# Shaping a nanobody around a proline on FlbT

A proline in a helix of FlbT, a flagellar biosynthesis regulator from Pseudomonadota, has four nanobody side chains gathered around it.

The target sequence: MPLKIILKPHEKIFLAGAVIENGSTRASFTVLNDAAILREKDILTEAKADTPCKLAYFLVQLMYMDGENAAGYQERFAVLAREIAAADPNTAELLNEIAQMVLQQKYYPALRLANQLIAYEKGLTEHGKESS

The starting nanobody: QVQLVESGGGLVQAGASLRLSCAASGSISGVIIYRMGWYRQAPGKQRELVAAIIVYVGSTNYADSVKGRFTISRDRAKNMVYLQMNSLKPEDTAVYYCNFKLFSGGRFGQSWGQGTQVTVSS

Predicted structure:
């Protein structure tokens, strides 16, 4: 179904393989068919994918943005997900939900769940003690 | 505990090459090593990042002073990281440390090697 997009001045957006930067005023447009869409705030750069859960998000992001290579990214995600769950079993339920979305090729919902995984991970650094 | 051991340092002439290696040993069951890096510290200076690699994707990051001359690589299966240092300059003289970033038991951590001296004479 059509999706209305509202961009703030100078906001960037990934749309169907292109990165678009808005001009100096608010813009509104409608995307009429299915396309890969990520707002700038939701794009994780490779350099910032520097924790296990951010890496999981980044791989799902690649499946969404680069569908031609999704099978390779999915294989790498499955390995990483298993290792994260082994390192912290509290992540297993959420990782299973993400994996189910990936298998159904529902990459944007998978990214939403992966954000929850990152939020959980952030809580570990703020409340936990560093392992030595 | 993951323990790191560097090797490959030494005294060389300017323009020469060296290859540093770093191996992890000890208990690695249930441990994710997700980032590997090389840092260096010259006398009187703070420790600085030289190169890092994101283990699962292979993405690399280099200090500006070493771009084009140094190459980081890893062997994920062996838990090893390498630094190929070409076109060495006297300013590269430092103690080089490897660093692994870890996740285990729901906690973040890191391990450092003891360091290996690299000395580049003019």
């Amino acid at each position: 179904m059509p999706l209305k997009i509202i961009l703030k001045p100078h906001e960037k957006i990934f749309l169907a393989g292109a990165v678009i930067e808005n001009g100096s005023t608010r813009a509104s447009f409608t995307v009429l068919n299915d396309a890969a869409i990520l707002r700038e705030k939701d794009i994780l750069t490779e350099a910032k994918a520097d924790t296990p859960c951010k890496l999981a998000y980044f791989l799902v992001q690649l499946m969404y943005m680069d569908g031609e290579n999704a099978a390779g990214y999915q294989e790498r995600f499955a390995v990483l997900a298993r290792e994260i769950a082994a390192a912290d079993p509290n992540t297993a339920e959420l990782l299973n939900e993400i994996a189910q979305m990936v298998l159904q090729q529902k990459y944007y919902p998978a990214l939403r769940l992966a954000n929850q995984l990152i939020a959980y991970e952030k809580g570990l650094t703020e409340h936990g003690k560093e392992s030595s | 505990q993951v323990q790191l051991v560097e090797s490959g340092g030494g005294l060389v002439q300017a323009g020469a090459s060296l290859r540093l290696s770093c191996a992890a040993s000890g208990s690695i069951s249930g441990v994710i090593i997700y980032r590997m890096g090389w840092y260096r510290q010259a006398p009187g200076k703070q420790r600085e990042l030289v190169a890092a690699i994101i283990v699962y994707v292979g993405s690399t990051n280099y200090a500006d002073s070493v771009k084009g001359r140094f190459t980081i690589s890893r062997d994920r299966a062996k838990n090893m990281v390498y630094l190929q240092m070409n076109s060495l300059k006297p300013e590269d003289t430092a103690v080089y440390y490897c660093n692994f970033k870890l996740f285990s038991g729901g906690r973040f951590g890191q391990s450092w090697g003891q360091g290996t001296q690299v000395t580049v004479s003019s």

That proline is the target's P52, touched by the binder's I32 and Y34 in CDR1 and F103 and F108 in CDR3. CDR2 covers a nonpolar patch around target L55 and reaches the acidic E46 and E83. Numbering is sequential along each chain, without an antibody scheme.

All structures and binding outcomes here are computational estimates, and none has been measured. Each mutant is compared with the reference, the best design so far.

## G30L, I32L and F108W

This mutant is a far poorer predicted binder. In the reference, G30 only grazes target A87, while I32 and F108 both press against target P52. No reliable binding pose emerges, so the loss cannot be traced to one mutation.

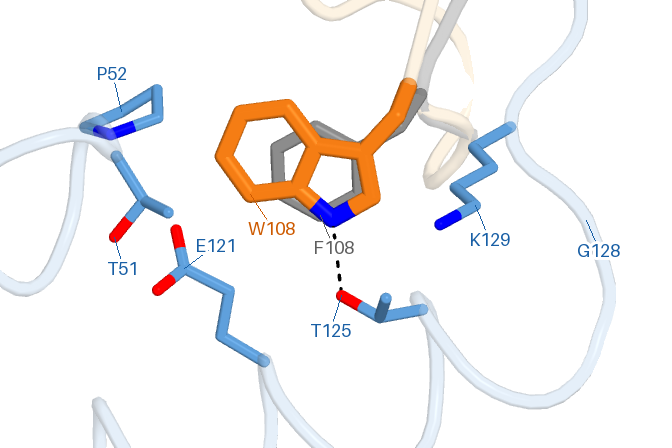
F108W, with the old side chain gray, the new one orange, and target residues including P52, E121 and T125 blue. Throughout, dashed lines are the polar contacts of just the one model drawn; a bond that most other predictions lack is treated as absent in the text.

## S29L, Y34L and R107E

These mutations are predicted to impair binding. S29 and R107 have little contact with FlbT, whereas Y34 lies against target D50, T51 and P52. Losing that ring is the likeliest cause, though the mutant has no dependable pose to check.

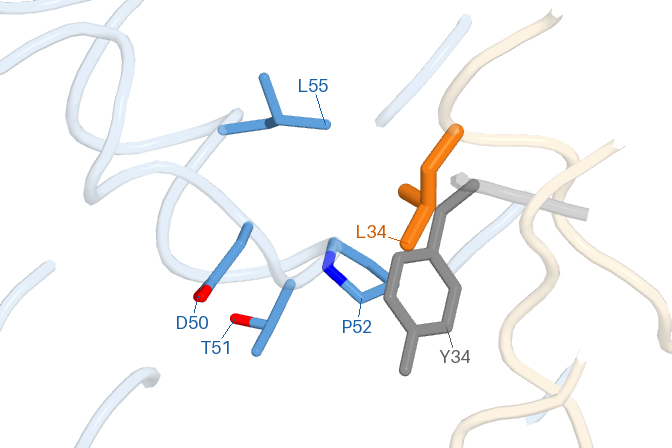
Y34L beside target D50, T51, P52 and L55.

## V57I

V57I brings a predicted gain and becomes the reference. Isoleucine touches the same target residues as valine: E46, L55 and F58. Its extra carbon probably fills this largely nonpolar patch better, even though the binder's Y56 loses a backbone hydrogen bond to target R76.

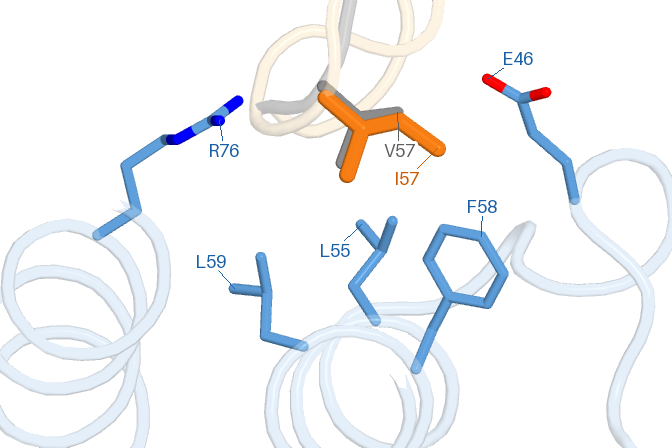
V57I among target E46, L55, F58 and L59.

## I54Y

The result is a predicted loss. I54 rests on target L55, but tyrosine meets D50 instead. Trading a hydrophobic partner for an acidic one may cost more than two backbone hydrogen bonds gained elsewhere can repay.

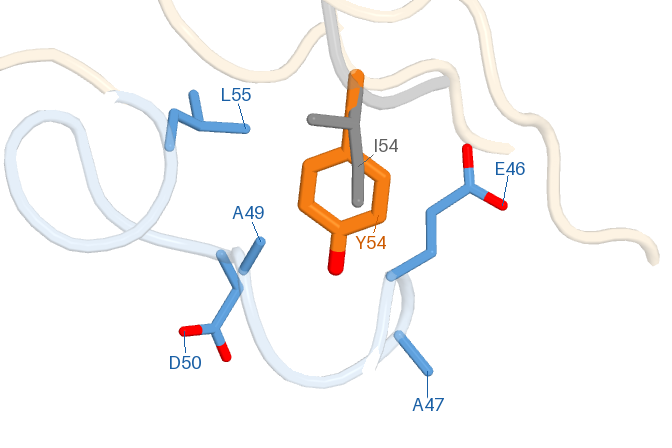
I54Y near target E46, D50 and L55.

## G30L, Y34R and I57T

Together these cause a large predicted loss, with no trustworthy pose. Arginine replaces the ring beside target P52 with a flexible, charged chain, and threonine makes the partner of target L55 and F58 smaller and more polar. Either could hurt, as could added bulk at position 30.

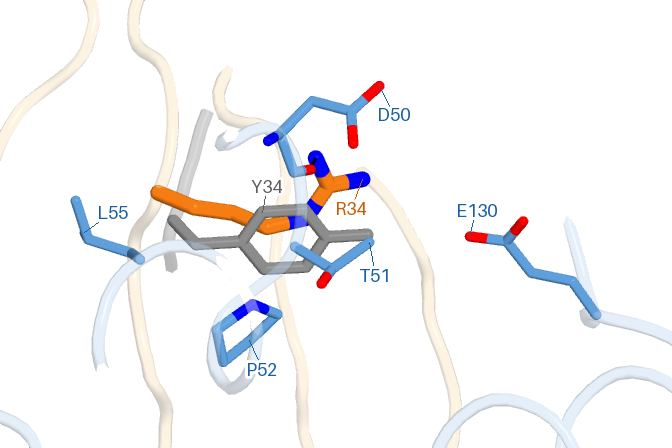
Y34R with target D50, T51, P52 and E130.

## G30F, I57K and F108H

This combination is predicted to impair binding severely, and it cannot be placed reliably on FlbT. Lysine brings charge to the position facing target L55 and F58, while histidine offers target P52 a smaller, more polar ring. Neither effect can be separated from that of G30F.

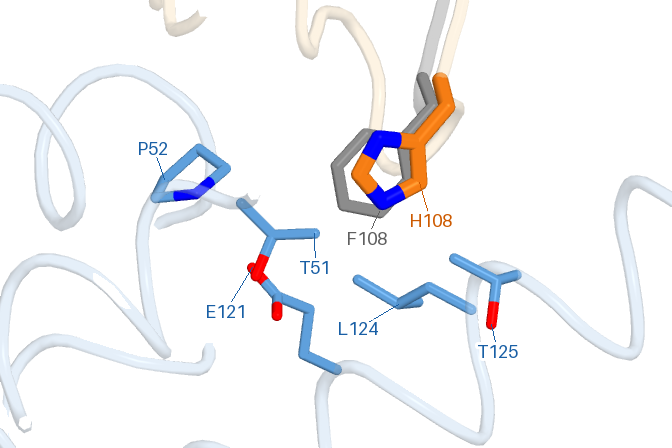
F108H laid onto the reference pose, beside target P52, E121, L124 and T125.

## Y56F and F108R

The pair makes a much poorer predicted binder. Y56F removes the hydroxyl that can hydrogen-bond to target E83, and F108R removes a ring lying on target T51, P52, E121 and T125. Both are plausible costs, but the new pose is uncertain.

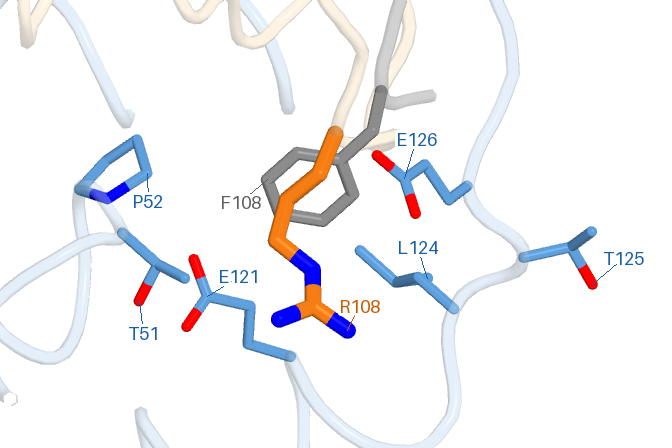
F108R near target P52, E121, L124 and T125.

## I57M and G106E

A large predicted loss follows, without a settled pose. Methionine keeps position 57 hydrophobic but gives up its branched shape. G106 makes a backbone hydrogen bond with target A87, and glutamate may disturb that close approach.

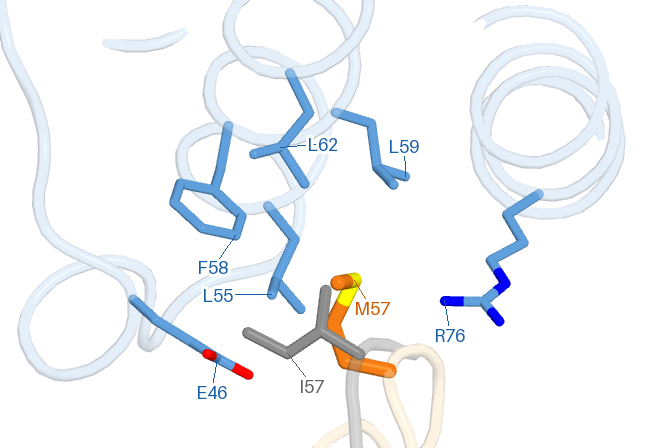
I57M among target E46, L55, F58 and L59.

## Y56K, F103Y and G106Y

Predicted binding falls sharply. The reference uses Y56 to reach target L55, L80 and E83, F103 to cover P52, A87, D88 and L124, and G106 to bond with A87. With all three altered and no credible pose, the cause stays open.

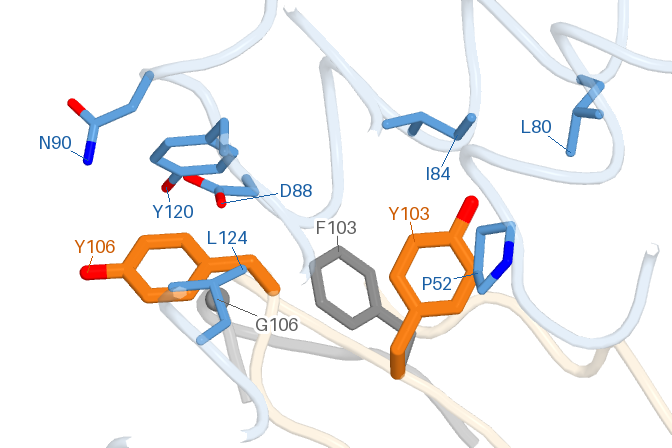
F103Y and G106Y laid onto the reference pose, near target P52, I84, D88 and L124.

## Y34R

Alone, Y34R is predicted to impair binding greatly, so it could account for the earlier loss alongside G30L and I57T. Arginine might seem a good partner for target D50, but no convincing pose forms. The stretch from D50 to P52 apparently prefers a flat ring.

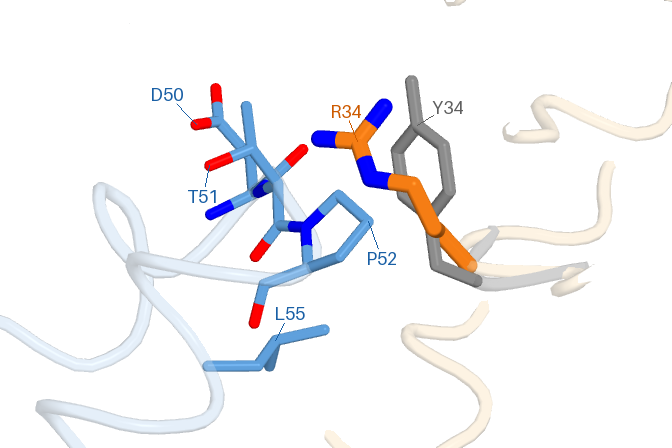
Y34R laid onto the reference pose, beside target D50, T51 and P52.

## S59T, F103M and G105N

This mutant is a better predicted binder, and all three mutations carry forward. T59 keeps serine's hydrogen bond to target E46, and N105 keeps the backbone bond to A87. M103 touches only target P52, giving up A87, D88 and L124, while the binder's F108 picks up L124 and its I32 loses I84. A flexible methionine may let CDR3 settle better, but no single mutation can take the credit.

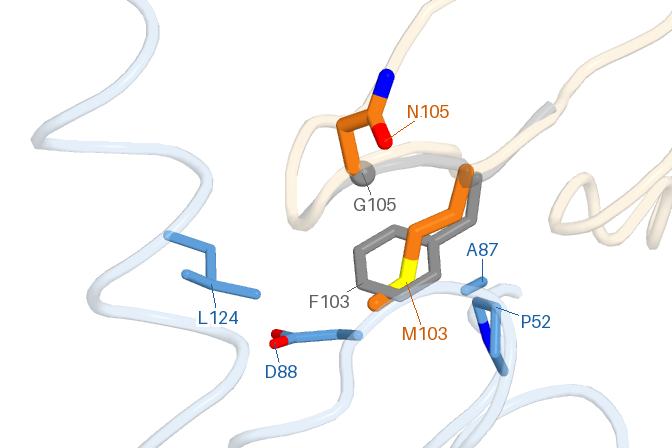
F103M and G105N with target P52, A87, D88 and L124.

## Y34S and Y56F

Changing both tyrosines gives a large predicted loss and leaves the pose unresolved. Serine is probably too small to cover target D50, T51 and P52, and phenylalanine lacks the hydroxyl for target E83. Their separate costs are unknown.

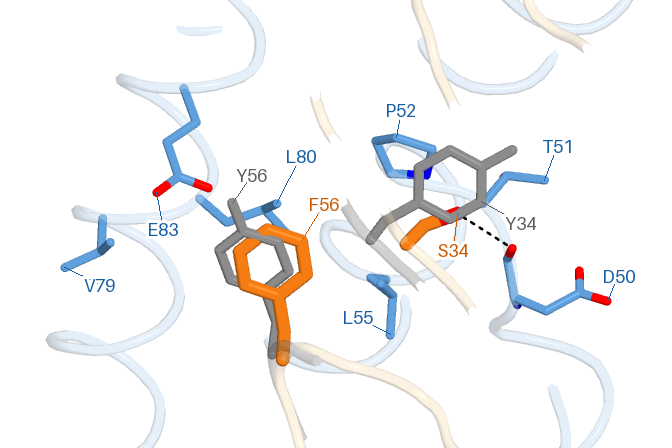
Y34S and Y56F near target D50, P52, L80 and E83.

## T59E

T59E is predicted to impair binding. Threonine hydrogen-bonds to target E46, whereas glutamate stays in contact but loses that bond and puts two negative charges together. Repulsion is a likely contributor.

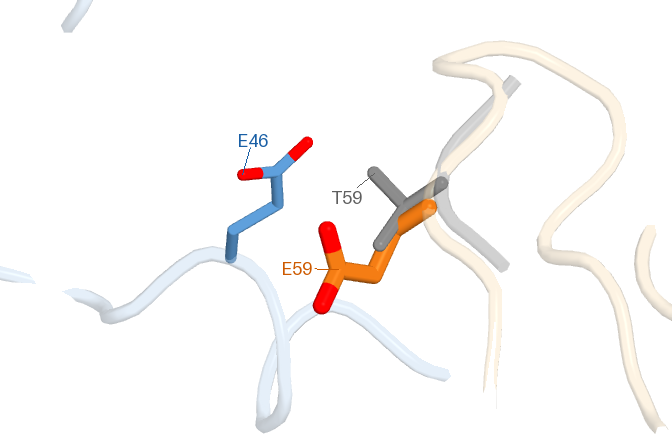
T59E beside target E46.

## M103W

Tryptophan makes a far poorer predicted binder. It keeps target P52, adds I84, A87 and D88, and hydrogen-bonds to E121. However, the binder's G106 loses its backbone bond to A87, and its F108 loses P52 and L124. The bulky ring seems to gain contacts by displacing its CDR3 neighbours.

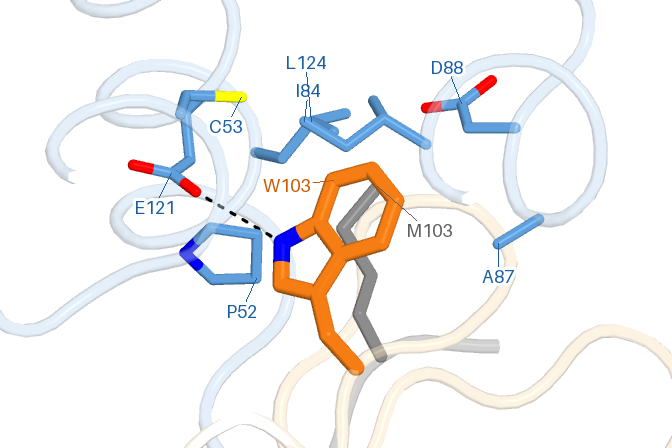
M103W among target P52, I84, A87, D88 and E121.

## I57T and G106Q

Here the predicted loss is large, and no pose is dependable. Threonine shrinks the hydrophobic surface offered to target L55, F58 and L59, while glutamine may strain the backbone that bonds with target A87. Either or both could be responsible.

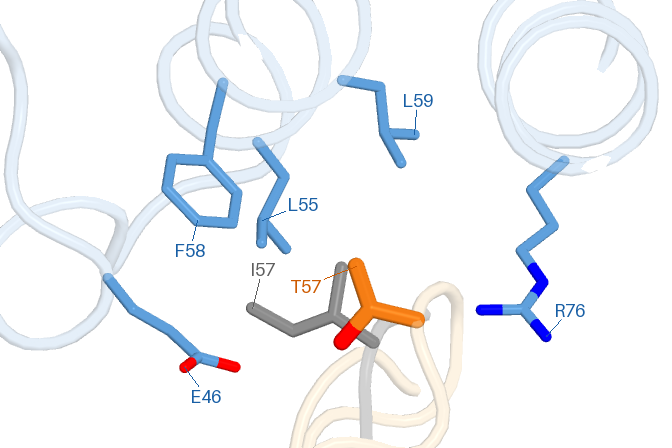
I57T near target L55, F58 and L59.

## I32L and T59S

These mutations are predicted to improve binding, and both enter the reference. Leucine keeps target P52 but exchanges E83 and A87 for the more hydrophobic L80 and I84. Position 59 returns to serine, still bonded to target E46. Elsewhere, the binder's M103 gains A87 and its Y34 loses D50. Better nonpolar packing by L32 is a reasonable explanation, though neither mutation is tested alone.

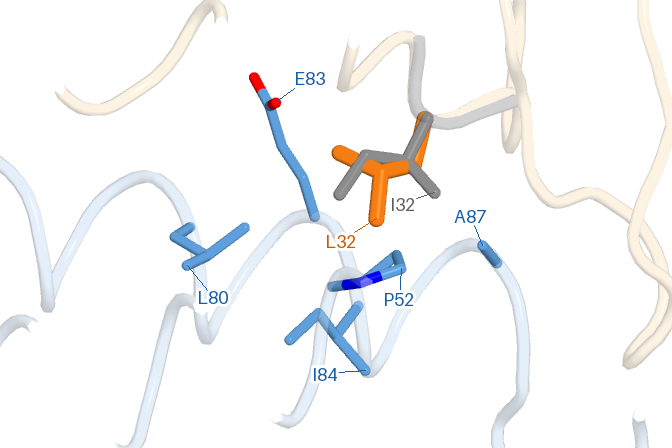
I32L among target P52, L80, E83 and I84.

## Y56D, S59H and F108W

This trio brings a steep predicted loss. D56 touches target L55 and forms a salt bridge with target R76, but abandons L80 and E83. H59 touches target E46 and A47 without serine's hydrogen bond, and W108 trades target P52 for T51. The binder's I57 also loses F58 and L59. The new salt bridge apparently cannot offset so much disruption.

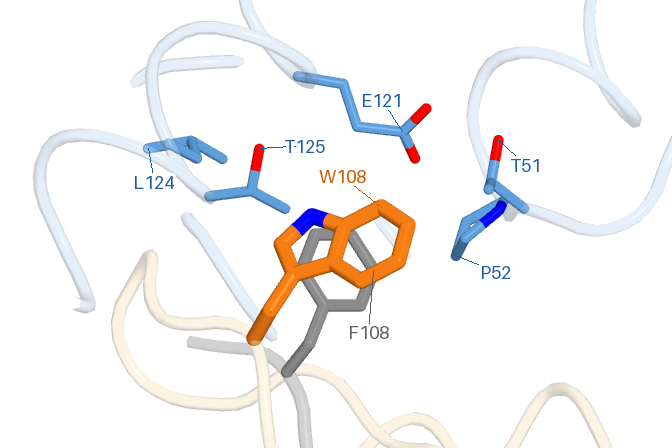
F108W beside target T51, P52, E121, L124 and T125.

## What FlbT wants from a binder

The best design carries I32L, V57I, F103M and G105N. It is a far better predicted binder than the start, with a confidently modelled interface.

Its sequence: QVQLVESGGGLVQAGASLRLSCAASGSISGVLIYRMGWYRQAPGKQRELVAAIIVYIGSTNYADSVKGRFTISRDRAKNMVYLQMNSLKPEDTAVYYCNFKLMSNGRFGQSWGQGTQVTVSS

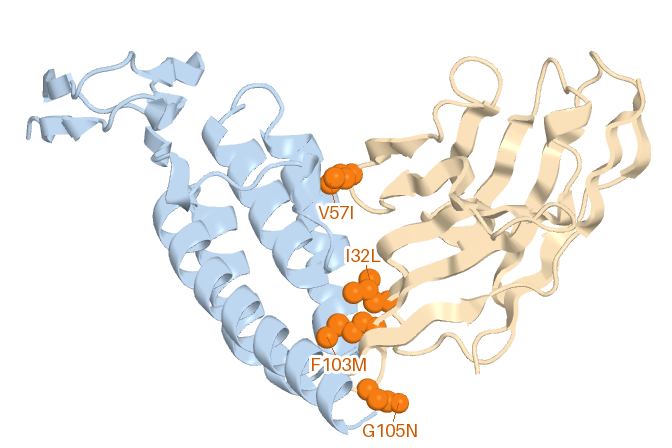
The final complex, with FlbT pale blue, the nanobody pale orange, and side chains that differ from the start as orange spheres.

The predictions favor a snug, mostly nonpolar collar around target P52, built from the binder's L32, Y34, M103 and F108. Every mutant replacing Y34 or F108 fares worse, although F108 is never changed alone.

In CDR2, they favor branched hydrophobic side chains: I54 against target L55, and I57 against L55, F58 and L59. Hydroxyls suit the target's acids, with Y56 meeting E83 and serine or threonine at 59 meeting E46. The binder's framework R76 adds a salt bridge to E83. In CDR3, positions 105 and 106 hold target A87 through their backbones. Asparagine is accepted at 105, while glycine looks safest at 106, though that evidence comes from combined mutations.

The clearest choices to avoid are arginine at 34, tyrosine at 54, glutamate at 59 and tryptophan at 103, each a predicted loss on its own.